Binding this site on a nitrate reductase from Alphaproteobacteria means meeting several chemical needs at once. An exposed strand edge offers backbone hydrogen bonds, nonpolar side chains lie among charged ones, and an N-terminal loop carries both greasy residues and arginines.

Target sequence: MKNLFARRAAPGRAAEVKAWVIQHLALTDDDLVTVAELACHEPGCPPVETVVTVHGSDGSRRTWCVHRALADIDEGDVTTALSGD

Starting minibinder, 64 residues: SYYLFMDINDESFEFDVSEVPDKEEFAEALKELLKELNLEDKAEKLVETYTPEFEKLLRRLKDQ

Predicted starting complex, target first:
Amino acid sequence: MKNLFARRAAPGRAAEVKAWVIQHLALTDDDLVTVAELACHEPGCPPVETVVTVHGSDGSRRTWCVHRALADIDEGDVTTALSGD
Amino acid sequence: SYYLFMDINDESFEFDVSEVPDKEEFAEALKELLKELNLEDKAEKLVETYTPEFEKLLRRLKDQ
Repeated sequence: MKNLFARRAAPGRAAEVKAWVIQHLALTDDDLVTVAELACHEPGCPPVETVVTVHGSDGSRRTWCVHRALADIDEGDVTTALSGD
Repeated sequence: SYYLFMDINDESFEFDVSEVPDKEEFAEALKELLKELNLEDKAEKLVETYTPEFEKLLRRLKDQ
């Protein structure tokens, strides 16, 4: 079986973003927060985007898109995205 | 190339979407990774979370 997933050397940025989401939404360990970055390096592609998803214990799934690379996101970007939806 | 970056258990993983032919193979590979990380109890939610993002990028890749 081919190894499809490569580890990346920059852990911690996702953890910061997740911590901000958990704090602002008062989430618990029954909720699941995930962070994804969607990147394309071809002409005509949309800008890189970060997608935050909360899978709530009640079965809800809420998703926010931030039009910044994960490395560039700050707390204000997160709170703005969470508040504006 | 389209890349999907995933945060799992304080570690970061990425892959080239063109190397995975469909969502079924993606889901199987992700479940195997989660088993290795001792996260099988969260596998259903993680697969549900990341599969749509994979499909979005796969669709973009196929549509140009």

All structures and outcomes here are computed predictions, not measurements. Substitutions are always in the binder, and each design is made from and compared with the working design, the best so far.

The first design changes Leu4 to Phe, Leu46 to Gln and Leu57 to Phe. Binder Leu4 and Leu57 touch target Leu38, while Leu46 touches target Leu32. Predicted binding is weaker, and the binder cannot be placed reliably. Crowding by the rings or the loss of a nonpolar side chain could be responsible.

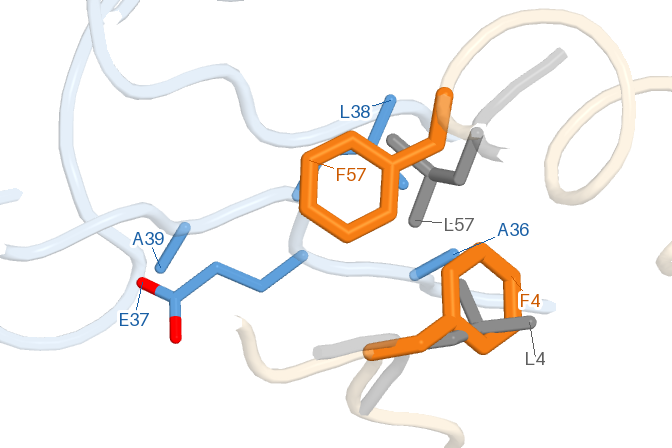
Leu4 to Phe and Leu57 to Phe near target Leu38, with old side chains gray, new ones orange and target residues blue. These views use one predicted model apiece and draw its polar contacts as dashes; the text goes by what most predictions agree on, which may be fewer bonds.

Met6 to Val and Ser12 to Leu alter residues that, respectively, touch target Phe5 and pair with the backbone of target Arg8. The modelled interaction gets stronger, and both substitutions enter the working design. Those contacts persist, Leu12 reaches target Leu70, and binder Asp10 gains a salt bridge to target Lys18. Added nonpolar contact and valine's preference for strands may both help.

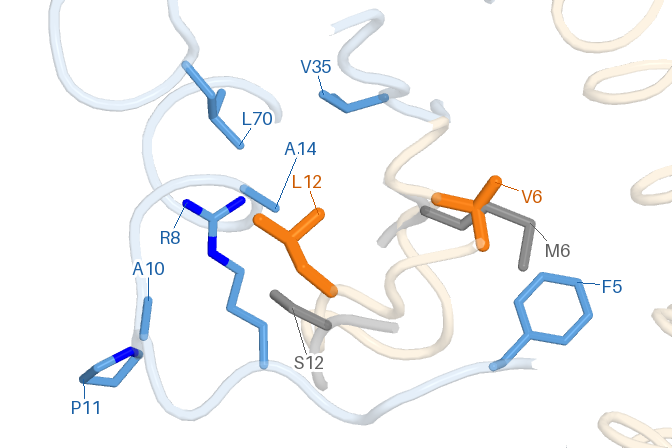
Ser12 to Leu and Met6 to Val, with target Phe5, Arg8 and Leu70.

Tyr3 to Phe comes with Arg60 to Pro. The tyrosine pairs with target Ala39 and touches target His41; the arginine rests against target Pro46. Predicted binding is much weaker. Phe3 keeps only the backbone pairing, and Pro60 makes no lasting contact. Proline, lacking an amide hydrogen, plausibly disrupts the binder's second helix.

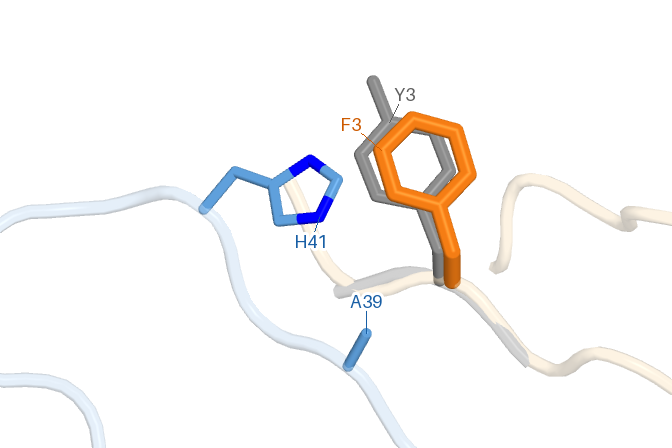
Tyr3 to Phe beside target Ala39 and His41.

The next design combines Leu4 to Asn, Leu37 to Trp and Leu57 to Phe. Binder Leu4 and Leu57 meet target Leu38, whereas Leu37 only grazes target Arg7. The modelled interaction gets much weaker, leaving no trustworthy placement. Polar asparagine seems a poor partner for leucine, though either larger ring could also interfere.

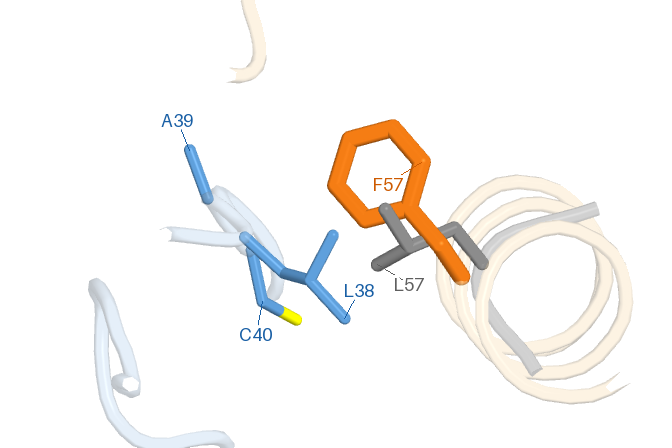
Leu57 to Phe near target Leu38, Ala39 and Cys40.

Asp7 to Ile and Glu53 to Ile remove two charges. Binder Asp7 pairs with target Val35, touches target Ala14 and forms a salt bridge with target Lys18; Glu53 lies against target Leu38 and Val51. Predicted binding is weaker. The isoleucines preserve that packing and pairing, so the lost salt bridge may be a cost with little compensation.

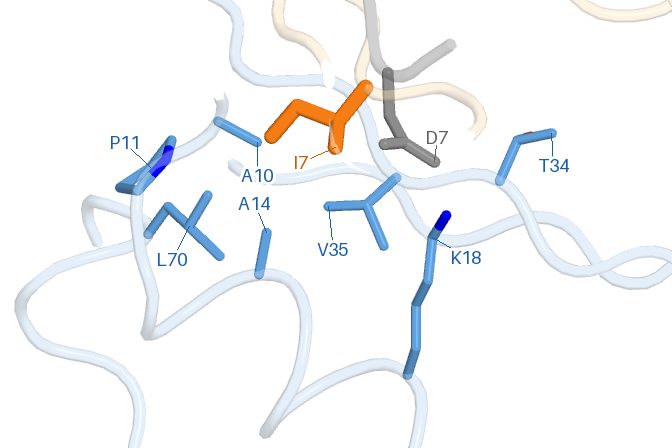
Asp7 to Ile among target Ala14, Lys18 and Val35.

Asp7 to Tyr, Glu11 to Ser and Phe15 to Leu replace the salt-bridge partners of target Lys18 and Arg7 and a ring touching target Leu4 and Phe5. Predicted binding is about the same, so the working design stands. Tyr7 lies along target Lys18 and bonds to the backbone of target Ala15, Ser11 hydrogen-bonds to target Arg7, and Leu15 keeps the ring's partners. The new contacts may offset the lost charge pairs.

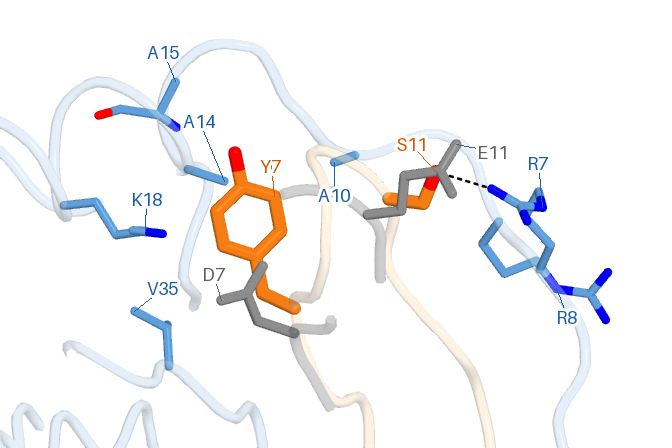
Asp7 to Tyr and Glu11 to Ser, with target Arg7, Ala15 and Lys18.

Leu4 to Ile, Leu33 to Ile and Lys45 to Leu change residues touching target Leu38, Phe5 and Leu32, respectively. The modelled interaction gets much weaker. Both isoleucines keep their partners, while Leu45 moves to target His55. These modest contact changes do not explain so large a drop.

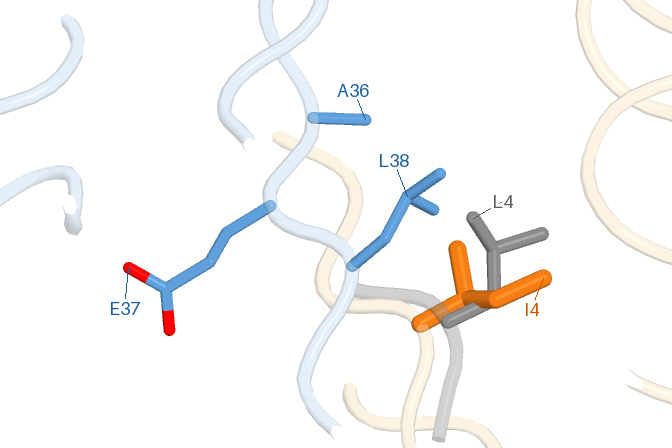
Leu4 to Ile beside target Ala36, Glu37 and Leu38.

Another design makes Asp7 to Met, Phe15 to Leu and Lys56 to Asn. The old residues contact, in order, target Lys18, Phe5 and Leu38. Predicted binding is much weaker, with no dependable pose. Leu15 appeared earlier without a net loss, which casts suspicion on the other two substitutions.

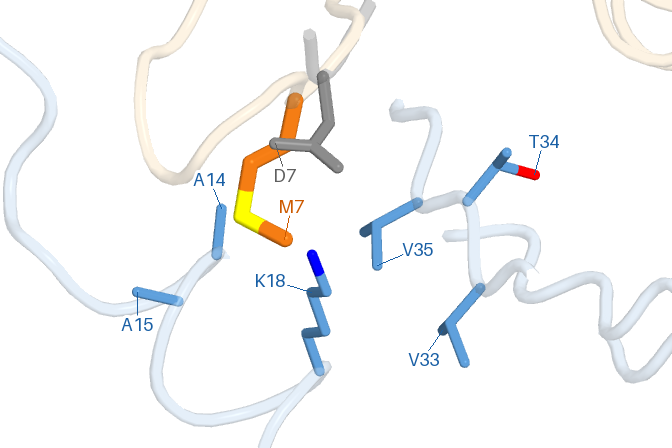
Asp7 to Met near target Ala14, Lys18 and Val35.

Leu4 to Phe is paired with Phe13 to Met. The leucine touches target Leu38, and the phenylalanine sits against target Phe5 and Arg7. The modelled interaction gets much weaker. Yet those contacts survive, and Phe4 adds target Ala36, so the contacts leave the cause unclear.

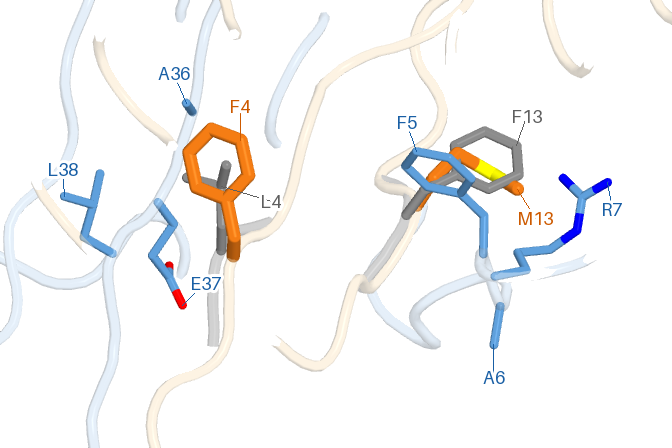
Phe13 to Met and Leu4 to Phe, with target Phe5, Arg7, Ala36 and Leu38.

Asp10 to Glu and Glu14 to Asn alter a loop residue contacting target Ala15 and Lys18 and a strand residue paired with target Ala6. Predicted binding is weaker. Asn14 keeps the backbone bond, but Glu10 only brushes the lysine. The longer side chain may misplace its carboxylate for the salt bridge.

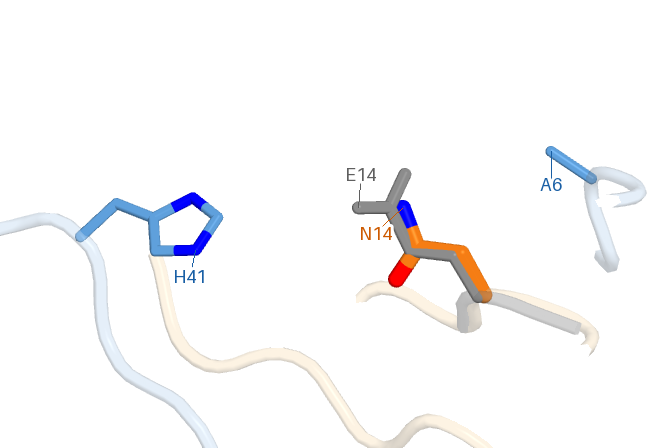
Glu14 to Asn, with target Ala6 and His41.

Tyr3 to Ile accompanies Thr49 to Ser. The tyrosine contacts target Ala39 and His41; the threonine touches target Thr34 and Thr53 and hydrogen-bonds to target His55. Predicted binding is stronger, and both substitutions are carried forward. Ile3 retains only the backbone pairing, while Ser49 hydrogen-bonds to target Thr34 and His55 and, through its backbone, target Arg61. Serine may fit this polar patch more easily, and isoleucine suits a strand.

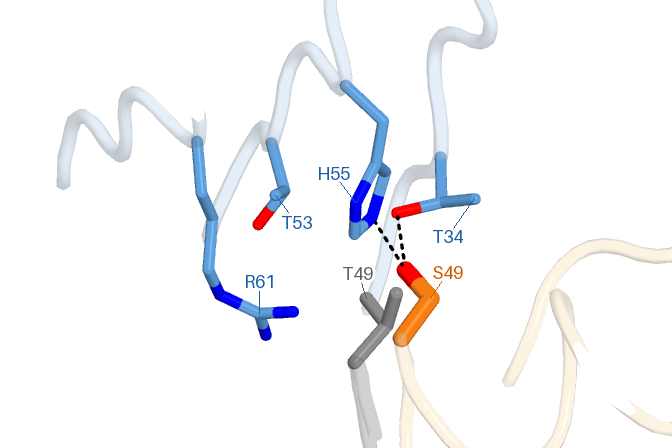
Thr49 to Ser among target Thr34, Thr53, His55 and Arg61.

Val6 to Lys and Ser49 to Tyr replace a contact with target Phe5 and the hydroxyl bonded to target Thr34 and His55. The modelled interaction gets much weaker, and the binder's position becomes uncertain. A charge in nonpolar surroundings and a ring in a small polar site are both plausible causes.

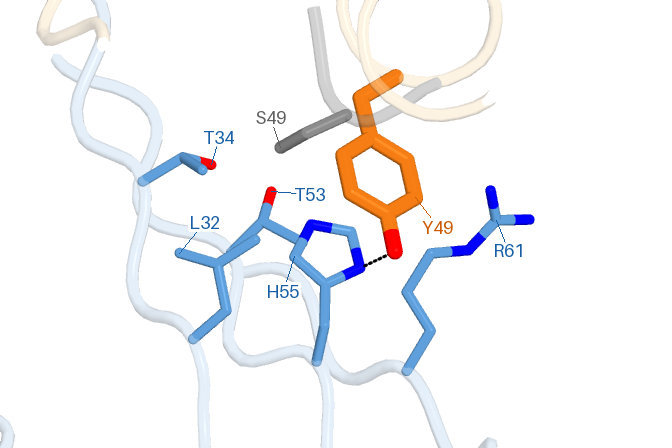
Ser49 to Tyr near target Thr34, His55 and Arg61.

Asp7 to Phe and Glu48 to Lys change a partner of target Lys18 and Val35 and a residue whose backbone bonds to target Arg61. Predicted binding is much weaker. The pose shifts: Phe7 loses the backbone bond to target Val35, binder Ile3 pairs with target Glu37, and Lys48 has no stable contact. The strand appears to slip out of register, and the lysine may be repelled by target Arg61.

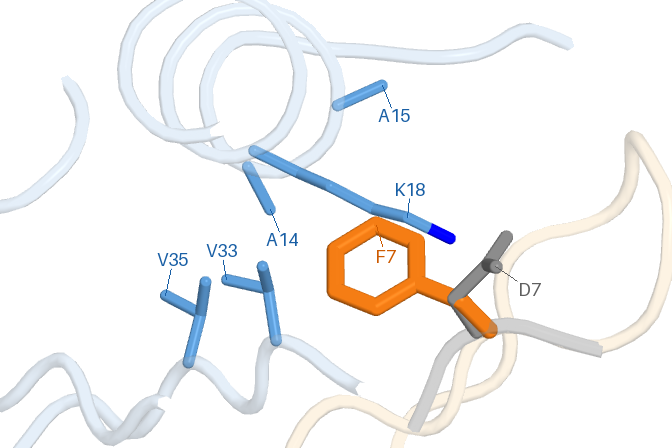
Asp7 to Phe near target Lys18 and Val35, with the old binder overlaid on the new pose.

Glu53 to Tyr, Leu57 to Trp and Arg60 to Tyr put rings where the binder touches target Val51 and Leu38 and forms a salt bridge with target Glu49. The modelled interaction is essentially unchanged, and the design is set aside. Tyr53 hydrogen-bonds to target Thr53, Trp57 bonds to the backbone of target Ala39, and Tyr60 meets target Pro46. Losses, including binder Ala29's contacts with the target's loop, may cancel these gains.

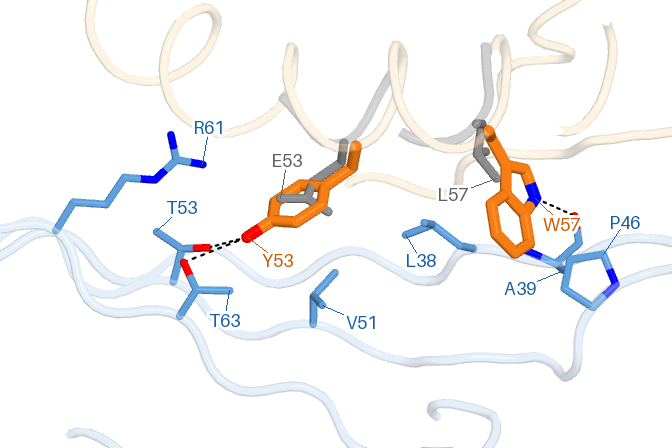
Glu53 to Tyr and Leu57 to Trp, with target Leu38, Ala39, Val51 and Thr53.

Asp7 to Trp, Val20 to Asn and Lys45 to Leu affect the salt bridge to target Lys18, a glancing contact with target Leu4 and packing against target Leu32. Predicted binding holds about level, and nothing is adopted. Trp7 stays paired with target Val35 and extends to target Ala36, Glu37 and Leu70; Asn20 settles against target Leu4, and Leu45 adds target His55. Broader packing may compensate for the missing charge.

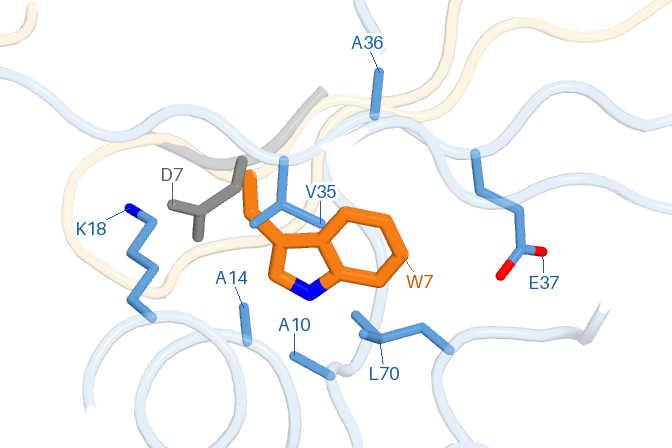
Asp7 to Trp among target Lys18, Val35, Glu37 and Leu70.

Binder Phe5 to Leu, Phe15 to Val and Arg60 to Tyr come together. The first residue contacts target Arg8 and Glu37, the second target Leu4 and Phe5, and the third target Glu49. The modelled interaction gets stronger, making this the working design. Leu5 keeps its contacts, Val15 retains target Phe5, Tyr60 trades the salt bridge for target Pro46, and binder Lys45 gains target His55. Smaller side chains may let the surfaces settle together, though no substitution can be credited alone.

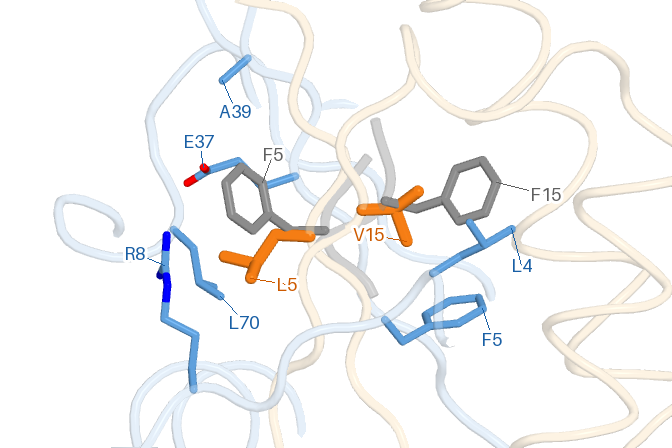
Binder Phe5 to Leu and Phe15 to Val, with target Leu4, Phe5, Arg8 and Glu37.

Tyr2 to Pro and Glu25 to Asp replace a ring against target Cys40 and Glu42 and a side chain skimming target Leu4. Predicted binding is about the same, and neither is kept. Pro2 still touches the cysteine, Asp25 has no steady partner, and binder Ser1 loses its bonds to target His41 and Glu42. These peripheral contacts may contribute little.

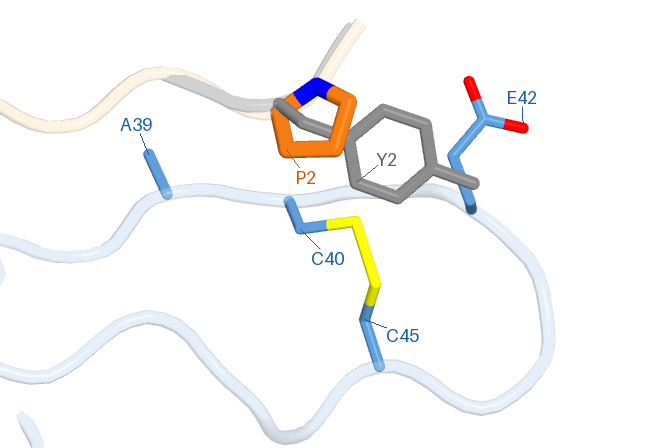
Tyr2 to Pro beside target Cys40 and Glu42.

Tyr2 to Pro recurs with Lys45 to Gln. The tyrosine touches target Cys40 and Glu42, and the lysine target Leu32 and His55. The modelled interaction stays much as it was, as does the choice of working design. Pro2 again keeps the cysteine, and Gln45 reproduces the lysine's packing and backbone bond, suggesting that charge is unnecessary there.

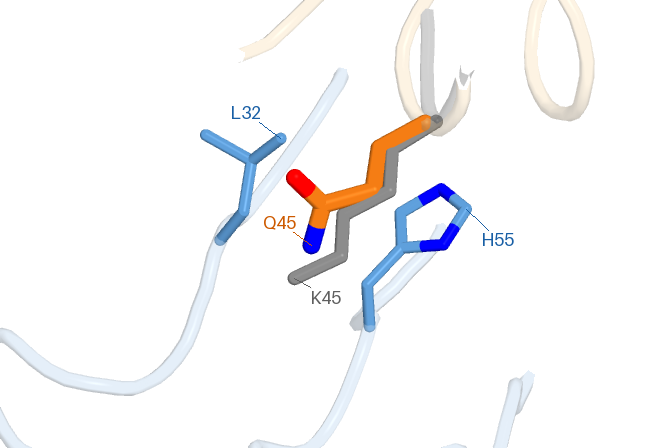
Lys45 to Gln beside target Leu32 and His55.

The best design overall carries Tyr3 to Ile, Phe5 to Leu, Met6 to Val, Ser12 to Leu, Phe15 to Val, Thr49 to Ser and Arg60 to Tyr. Its predicted binding is much stronger than the starting design's, and its interface is modelled with confidence.

Final sequence: SYILLVDINDELFEVDVSEVPDKEEFAEALKELLKELNLEDKAEKLVESYTPEFEKLLRYLKDQ

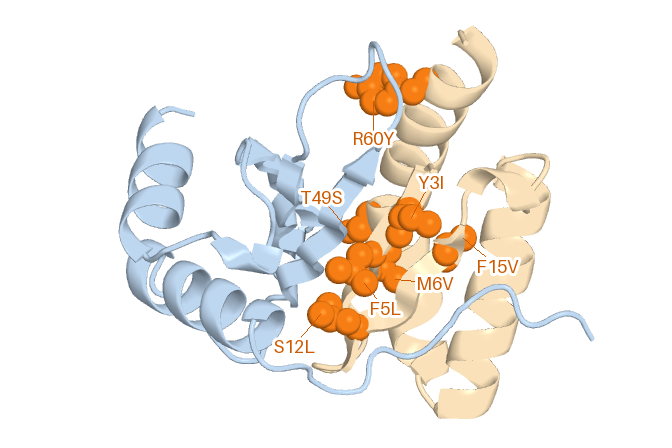
The whole final complex, with the target pale blue, the binder pale orange and side chains that differ from the start as orange spheres.

The predictions favor a binder anchored by backbone pairing: positions 3, 5 and 7 with target Ala39, Glu37 and Val35, and positions 12 and 14 with target Arg8 and Ala6. Nonpolar binder residues 6, 13, 15, 26, 29, 30 and 33 surround target Phe5, while leucines at 4 and 57 cover target Leu38. The favored combination has aliphatic side chains at 3, 5, 6, 12 and 15, a small hydroxyl at 49 for target Thr34 and His55, and tyrosine at 60 against target Pro46. Aspartates at 7 and 10 suit target Lys18, although designs with Tyr or Trp at 7 hold level.

Because substitutions come in groups, the warnings are tentative. The predictions disfavor designs that replace binder Leu4, put proline in the second helix, lengthen Asp10, combine charge at 6 with bulk at 49, or shift the register of the paired strands.